Side-chain swaps in a minibinder against a tail assembly chaperone

The target was a tail assembly chaperone from Vibrionaceae, possibly a single domain of it: MKISDVIDRLGVDLVDKDYVHWSREALLSYINDGLSEMALSLPSQFRVVATVQTETGEVTLPPDGIKVLSVQEVEGRPVNYVEMVKLNQLDAAWRGRVGQPSSWTQQEDEERSYSLYPRPATRVSVTHAYSAFMPRQEDDELPVHPAFLPAVVDYALYRAYGKDGQHASEQTKSMSHYHTFNAAIGREAEVKQRHKRERAQRENQR

The starting binder was a 76-residue minibinder: DQAKIYLVQLILQGEYADEAFDRLREAYRAYEKAPSEKRVAEIERILARIREHFGEGEELSRKLSAALRREFRENQ

The predicted pose of the binder on its target:
């Protein structure tokens, strides 16, 4: 499904098939704003797995990268996350250690970069997952599963009715769509958090 | 450097909560401040007890022992 198809649907829903009140560019911006909100709230839906090179053991995501989700392997060997506070406590000089990477760590408030421990002696390949989003064009594919199409439409309608909201009924429609959008993404985020807790509980019971 | 890396990796693999790992950290810190045969031997005794009670980390324990002996020998 292309973004242009979503815009066409919005033109029908808004009864503005000639895009006189809401231009295609405006509707495109609403769609992208909704997708951006979804990328922040449902990062797994915007997951990218990639392999990159590092000579220093310091890795920063590309410009479309929002947040590191996991660092999986270095040169085909699994690596495990360690909190930077714990690594600092175990080895105050950890940043300068050179060897075969076995762990990764991240500054608490820095979601777009991470460090390997120990640092590699030579360039290594790192496989990681991150959430990514960049605004789409009309000829691009919708970047989320079709099951999220109603949420994207609700966000766009929230914005469209909010623009033309000099009447109370349109402000009510706008806010209704906003609540429906937030309920949809909040419900999905809660389901994923519950599954994470259940997995963690099983692993801790070993 | 390599002994310290193996120490950290062993502690992280062993889940840190066991008192034996706390004693290992303390013994290694004492060795770092003042290297001596006595302090190397203490670390090796603790590693032997860890190996006896935990099958996991046996390889890292052996690597740490070997790296520690090399480091001590080189710095005399």
């Amino acid at each position: 499904m292309k973004i242009s198809d979503v815009i066409d649907r919005l033109g029908v829903d808004l009864v503005d098939k000639d895009y006189v009140h809401w231009s295609r560019e405006a509707l495109l911006s609403y769609i992208n704003d909704g997708l951006s909100e979804m990328a922040l709230s449902l990062p797994s839906q915007f997951r990218v797995v990639a392999t990159v090179q590092t000579e220093t053991g310091e890795v920063t995501l590309p410009p479309d990268g929002i947040k590191v989700l996991s660092v999986q392997e270095v040169e085909g060997r699994p690596v495990n996350y360690v909190e930077m506070v714990k690594l600092n406590q175990l080895d105050a000089a950890w940043r300068g250690r050179v060897g075969q990477p076995s762990s990764w760590t991240q500054q608490e408030d820095e979601e777009r970069s991470y460090s390997l421990y120990p640092r590699p002696a030579t360039r290594v390949s790192v496989t990681h997952a991150y959430s990514a989003f960049m605004p789409r064009q009309e000829d691009d594919e919708l970047p989320v599963h079709p099951a999220f199409l109603p949420a994207v439409v609700d966000y766009a309608l929230y914005r469209a009715y909010g623009k033309d909201g000099q009447h109370a009924s349109e402000q009510t429609k706008s806010m209704s769509h906003y609540h429906t959008f937030n309920a949809a993404i909040g419900r999905e985020a809660e389901v994923k958090q519950r599954h994470k807790r259940e997995r963690a509980q099983r692993e801790n019971q070993r | 450097d390599q002994a310290k890396i193996y120490l950290v990796q062993l502690i992280l693999q062993g889940e840190y909560a066991d008192e034996a790992f706390d004693r290992l950290r303390e013994a290694y810190r004492a060795y770092e401040k003042a290297p001596s045969e006595k302090r190397v031997a203490e670390i090796e005794r603790i590693l032997a007890r860890i190996r006896e009670h935990f099958g996991e980390g046996e390889e890292l324990s052996r690597k740490l022992s070997a790296a520690l002996r090399r480091e001590f020998r080189e710095n005399q």

The site combined helical target residues, including K86 and L90, with strand residues S102, S103 and Y117 and loop residues such as V82, D91, R97 and P118. The binder met it mainly through its first helix, with D1 forming a salt bridge to the target's R97. All structures and binding effects described here were computed, not observed. Each variant was compared with its parent, the best design up to that point.

The first variant carried K4E and I11V, and its computed effect on binding was negative. The binder's K4 had lain against the target's D91 and R97, and its I11 against L90. The variant could not be placed reliably. Glutamate may have been repelled by D91, or the shorter valine may have covered less of L90.

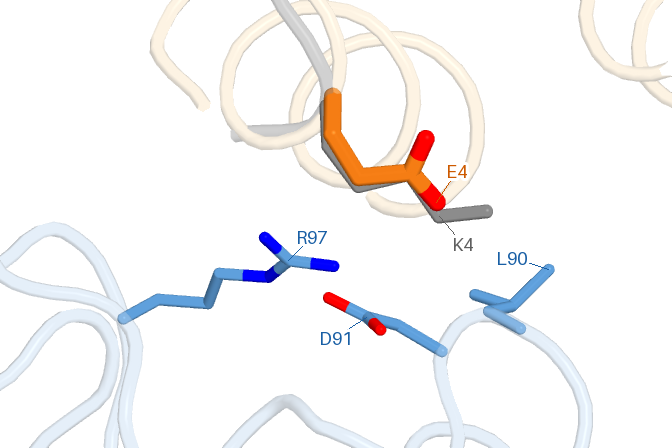
K4E near the target's L90, D91 and R97, with the old side chain gray, the new one orange and target residues blue. In every panel, a dashed line is a polar contact in that particular model; some don't hold up in repeat predictions, and the text doesn't count them.

Per the model, Q9N with L12F probably lowered affinity. The binder's Q9 had hydrogen-bonded to the target's S102, while L12 rested on V82, K86 and L90. No dependable pose emerged. Asparagine has a shorter reach than glutamine, and phenylalanine is bulkier than leucine, so either could have spoiled the fit.

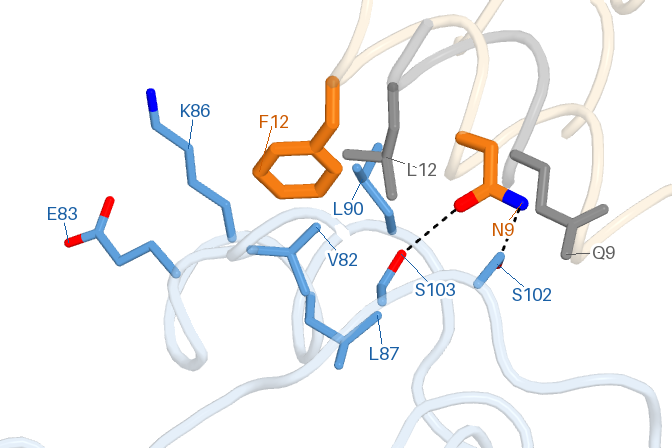
Q9N and L12F with the target's V82, K86, L90 and S102.

For V8W with L12E, the model expected binding to fall. The binder's V8 had nestled among the target's L90, D91 and Y117, and the variant's position was uncertain. A large ring in that small space and a charge on the nonpolar V82 and L90 were both plausible causes.

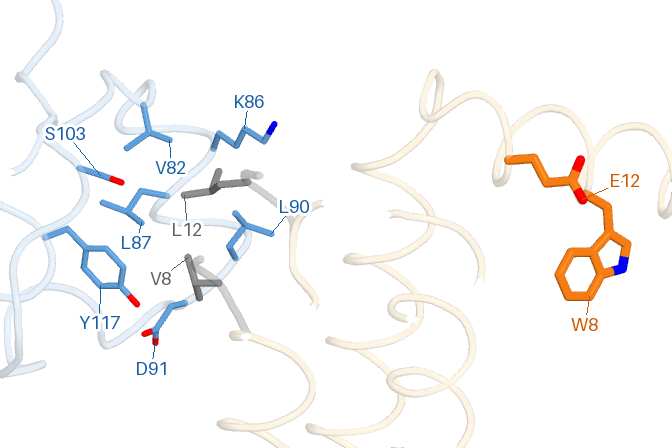
V8W and L12E laid onto the parent's pose, with the target's V82, L90, D91 and Y117.

In silico, the affinity of the L12M and Y16V variant was on par with the parent's. Methionine, flexible and nonpolar, still covered the target's V82 and L90, although the K86 contact went, as did the one between the binder's R25 and L90. Position 16 had no steady contact before or after. The parent stayed.

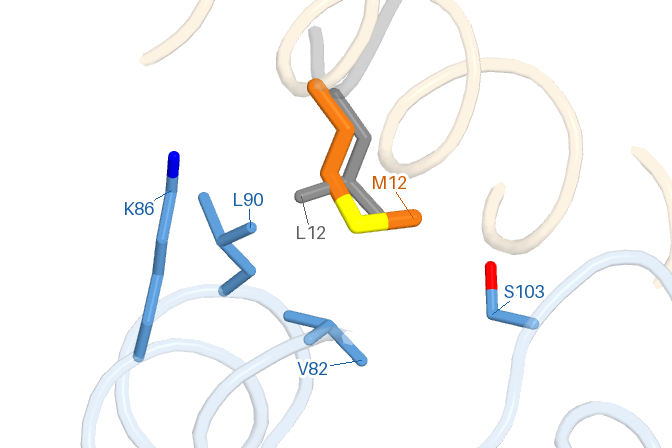
L12M beside the target's V82, K86 and L90.

V8T with G57F was computed to be positive for binding, and this variant became the parent. Threonine, similar to valine in shape but with a hydroxyl, kept the target's L90 and Y117 and let go of D91. Position 57, in the binder's fourth helix, had no steady contact in either form.

The pose shifted, and the binder's K4 and Q9 gained hydrogen bonds to the target backbone at L90 and Q100. Its Y16 now reached the target's N80, while R25 left L90. The added bonds may explain the gain, but neither swap could be credited alone.

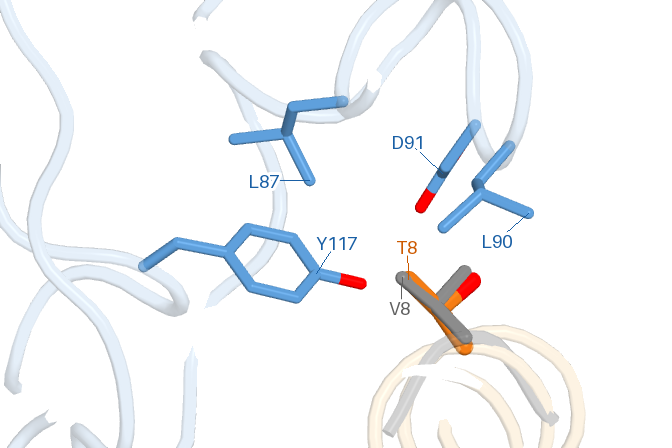
V8T among the target's L87, L90, D91 and Y117.

According to the model, K4H with R49L probably weakened binding sharply. The binder's K4 had bonded to the target's L90 backbone and lain along D91 and R97, and its R49 had hydrogen-bonded to N80. The variant found no convincing placement. Histidine lacks lysine's reach and dependable charge, and leucine's side chain cannot hydrogen-bond.

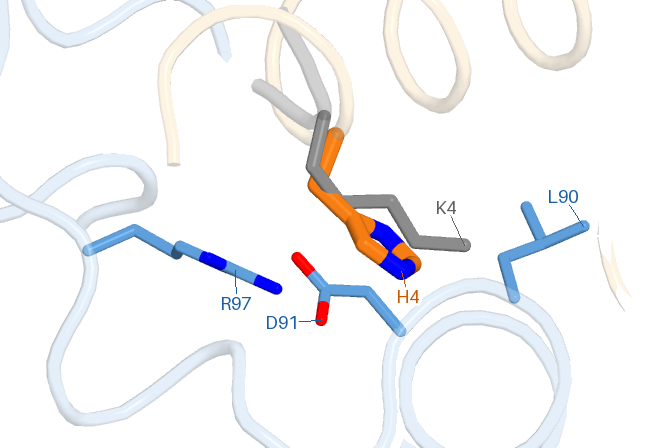
K4H near the target's L90, D91 and R97.

With I11W and L12M, binding was expected to drop. Both binder positions had touched the target's L90, with L12 also on V82, and the new pose was unresolved. Since methionine had been tolerated at 12, the bulky tryptophan was the likelier cause, although that earlier test used a different parent.

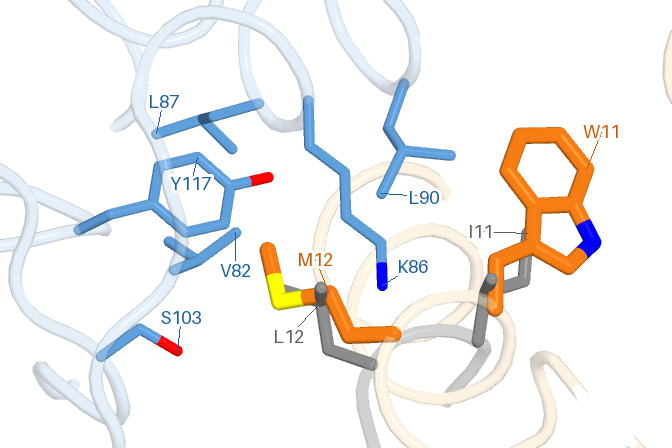
I11W and L12M with the target's V82, K86 and L90.

The modelled affinity of the Q9H and R49E variant declined relative to the parent. Histidine kept the hydrogen bond to the target's S102 and added S103 and Y117, but gave up the Q100 backbone bond and P118. Glutamate at 49 lost N80. As the pose moved, the binder's L12 gained K86 and R25 regained L90, while Y16 lost its hold on N80, Y81 and S103. The new contacts apparently did not make up for the old.

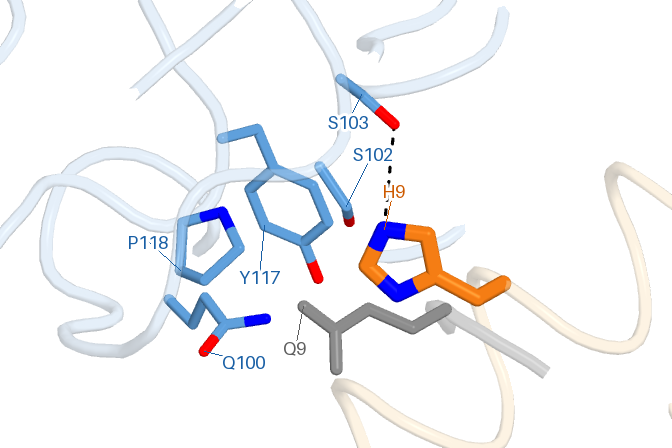
Q9H with the target's Q100, S102, S103, Y117 and P118.

Together, I5K, Y16I, D18E and R49Q were computed to be strongly negative for binding. The binder's I5 had leaned on the target's R97 and P118, and Y16 had hydrogen-bonded to S103 and the Y81 backbone. D18 had touched R206, and R49 had bonded to N80. The variant could not be positioned with confidence. Lysine beside R97 and the loss of tyrosine's bonds were both suspects, but four swaps left the cause open.

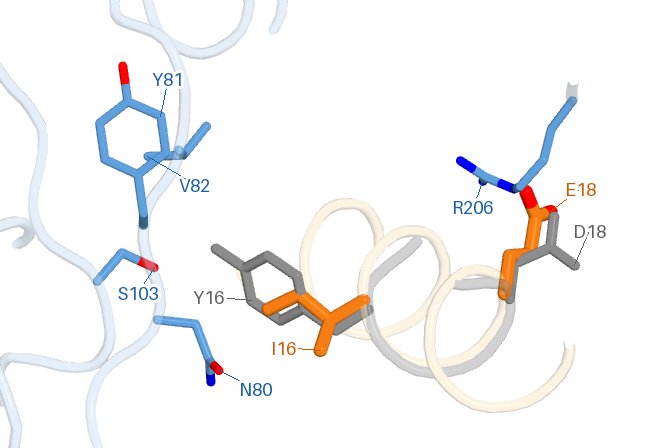
Y16I and D18E laid onto the parent's pose, with the target's N80, Y81, S103 and R206.

Per the model, E19A with R49K probably did not alter affinity. Alanine removed a negative charge near the target's E203 and touched N204. Lysine lost the N80 bond and only grazed E203, and the binder's Y16 lost its Y81 bond. Gains and losses may have cancelled, or these contacts may have mattered little. The parent was retained.

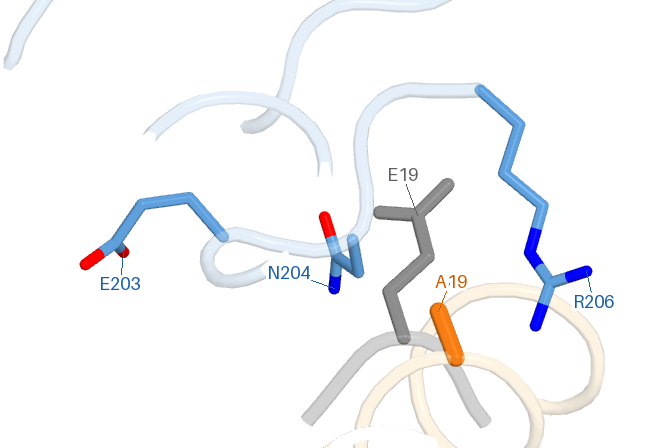
E19A near the target's E203, N204 and R206.

For E15D with E19D, the model expected binding to hold. Both swaps shortened an acidic side chain. The binder's D15 preserved the salt bridge with the target's K86, and D19 only brushed E203, where E19 had sat close to a like charge. Either acid seemed to serve at 15, and the parent stayed.

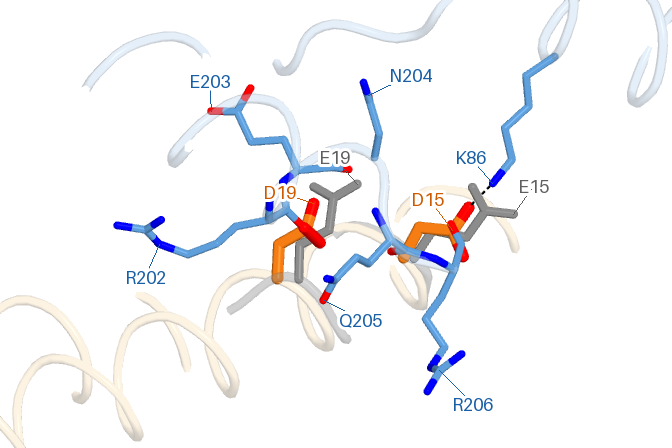
E15D and E19D with the target's K86 and E203.

In silico, the L12W and Y16T variant's affinity fell far below the parent's. No trustworthy pose was found. Tryptophan may have been too large for the place the binder's L12 held on the target's V82 and L90, and threonine was probably too short to replace Y16 at N80, Y81 and S103.

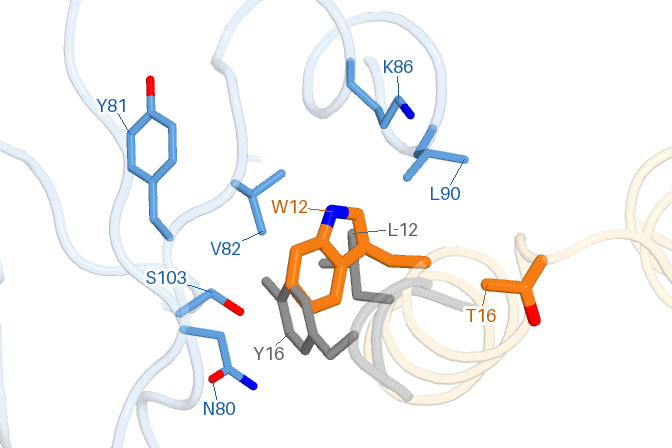
L12W and Y16T with the target's N80, Y81, V82, L90 and S103.

The computed effect of Q9R with E26H on binding was steeply negative, and the variant's placement was uncertain. The binder's E26 had only skimmed the target's R202, whereas Q9 had bonded to Q100 and S102 and touched P118. That made the longer, charged arginine the stronger suspect.

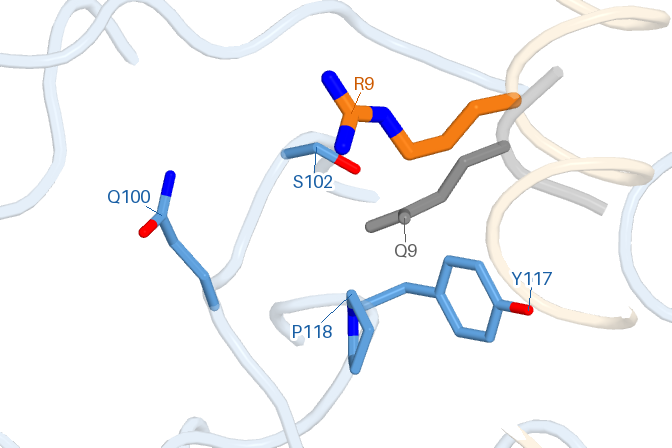
Q9R with the target's Q100, S102, Y117 and P118.

The model suggested that Q9M with R23K lowered affinity. Again no reliable pose appeared. Lysine preserved the positive charge that the binder's R23 had held near the target's R199. Methionine approximated glutamine's size but lacked the amide that bonded to Q100 and S102, which was probably the greater change.

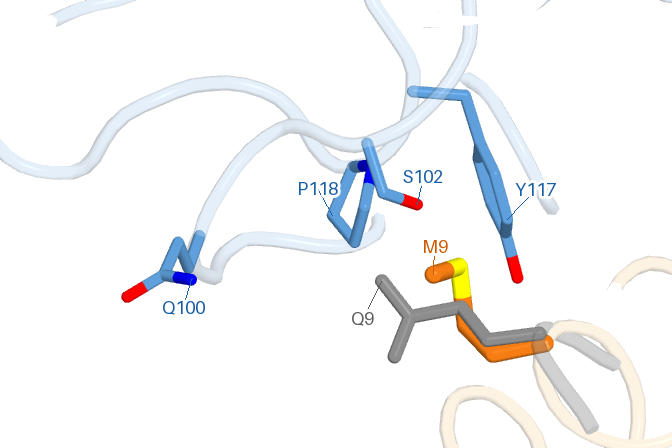
Q9M with the target's Q100, S102, Y117 and P118.

For T8S with Y16T, binding was expected to fall a long way, and the model could not settle on a pose. Serine lacks the methyl group that probably helped the binder's T8 fit against the target's L90 and Y117. However, Y16T again removed the tyrosine that reached N80, Y81 and S103, so serine could not be blamed alone.

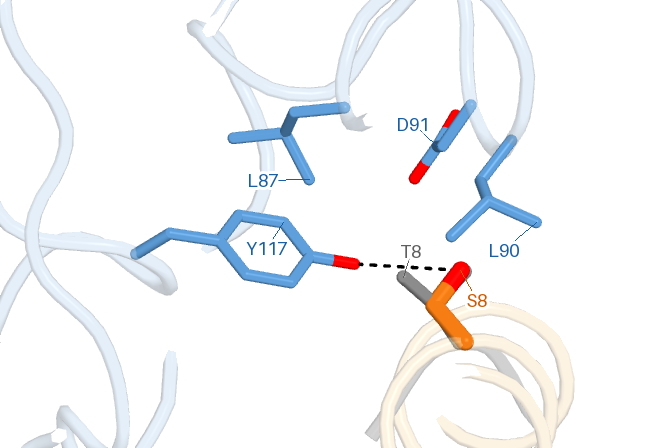
T8S among the target's L87, L90, D91 and Y117.

The Q13R and R23D variant matched the parent in predicted affinity and was not carried forward. The binder's R13 grazed the target's N80, as glutamine had, and also P78. D23 removed the like charge near R199 but hardly touched it. That relief may have been offset by the loss of two hydrogen bonds, from the binder's Q9 to Q100 and from R49 to N80.

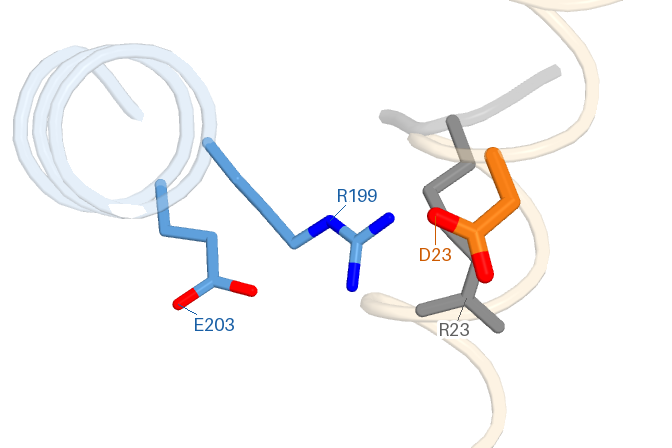
R23D near the target's R199 and E203.

I5T with L7F was computed to be strongly positive for binding, and the variant became the parent. The smaller, more polar threonine kept isoleucine's contacts with the target's R97 and P118, while position 7 had no steady contact before or after. The pose shifted, bringing the binder's L12 against K86 and Y117 and taking Y16 away from N80, Y81 and S103. The first helix may have seated better, but the contacts did not explain so large a gain or show which swap produced it.

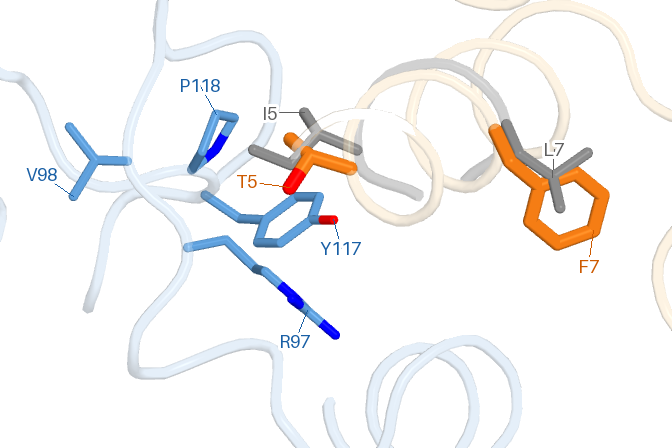
I5T and L7F with the target's R97, V98, Y117 and P118.

Per the model, Y16G, R25L, S61A and S65A together probably boosted affinity, and they were kept. The binder's Y16 had by then only brushed the target's K86, so glycine gave up little. Position 25 touched L90 lightly as either residue, positions 61 and 65 had no steady contact, and T5 lost R97. The contacts offered no explanation, though alanine favors helices and may have steadied the binder's fourth.

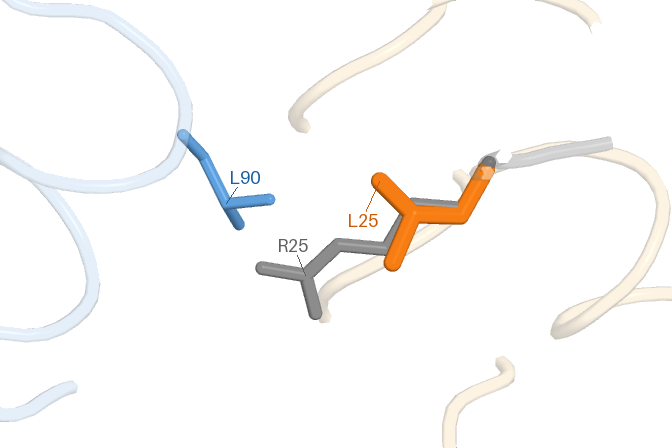
R25L near the target's L90.

That variant was the best overall, with a confident modelled interface and predicted binding far better than the start's. It carried I5T, L7F, V8T, Y16G, R25L, G57F, S61A and S65A: DQAKTYFTQLILQGEGADEAFDRLLEAYRAYEKAPSEKRVAEIERILARIREHFGEFEELARKLAAALRREFRENQ

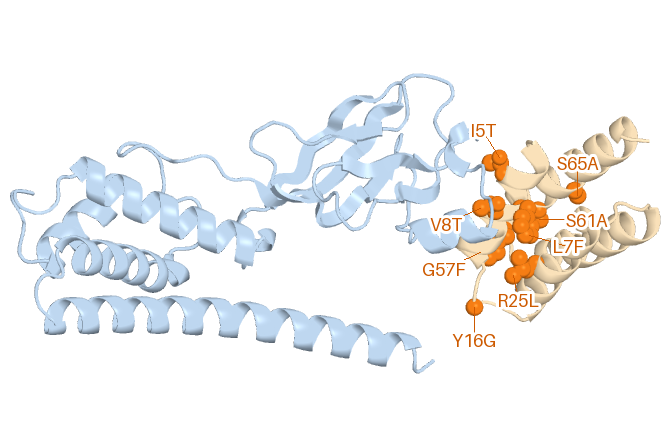
The final complex, with the target pale blue, the binder pale orange and side chains that differ from the start as orange spheres.

The predictions favored a first helix that covered the target's L90, V82, Y117 and P118 with modestly sized side chains: threonine at binder positions 5 and 8, isoleucine at 11 and leucine at 12, where methionine was once tolerated. Polar anchors surrounded that patch. The binder's K4 bonded to the L90 backbone, Q9 bonded to the Q100 backbone and S102, and acids at 1 and 15 paired with R97 and K86.

The predictions disfavored every variant that replaced K4 or Q9, put a large ring at 8, 11 or 12, or added a charge at 5 or 12. Tyrosine at 16 appeared useful only while the pose let it hydrogen-bond, and variants that relieved like charges at 19 or 23 brought no net gain. Because swaps always came in groups, these preferences were inferences from patterns across variants.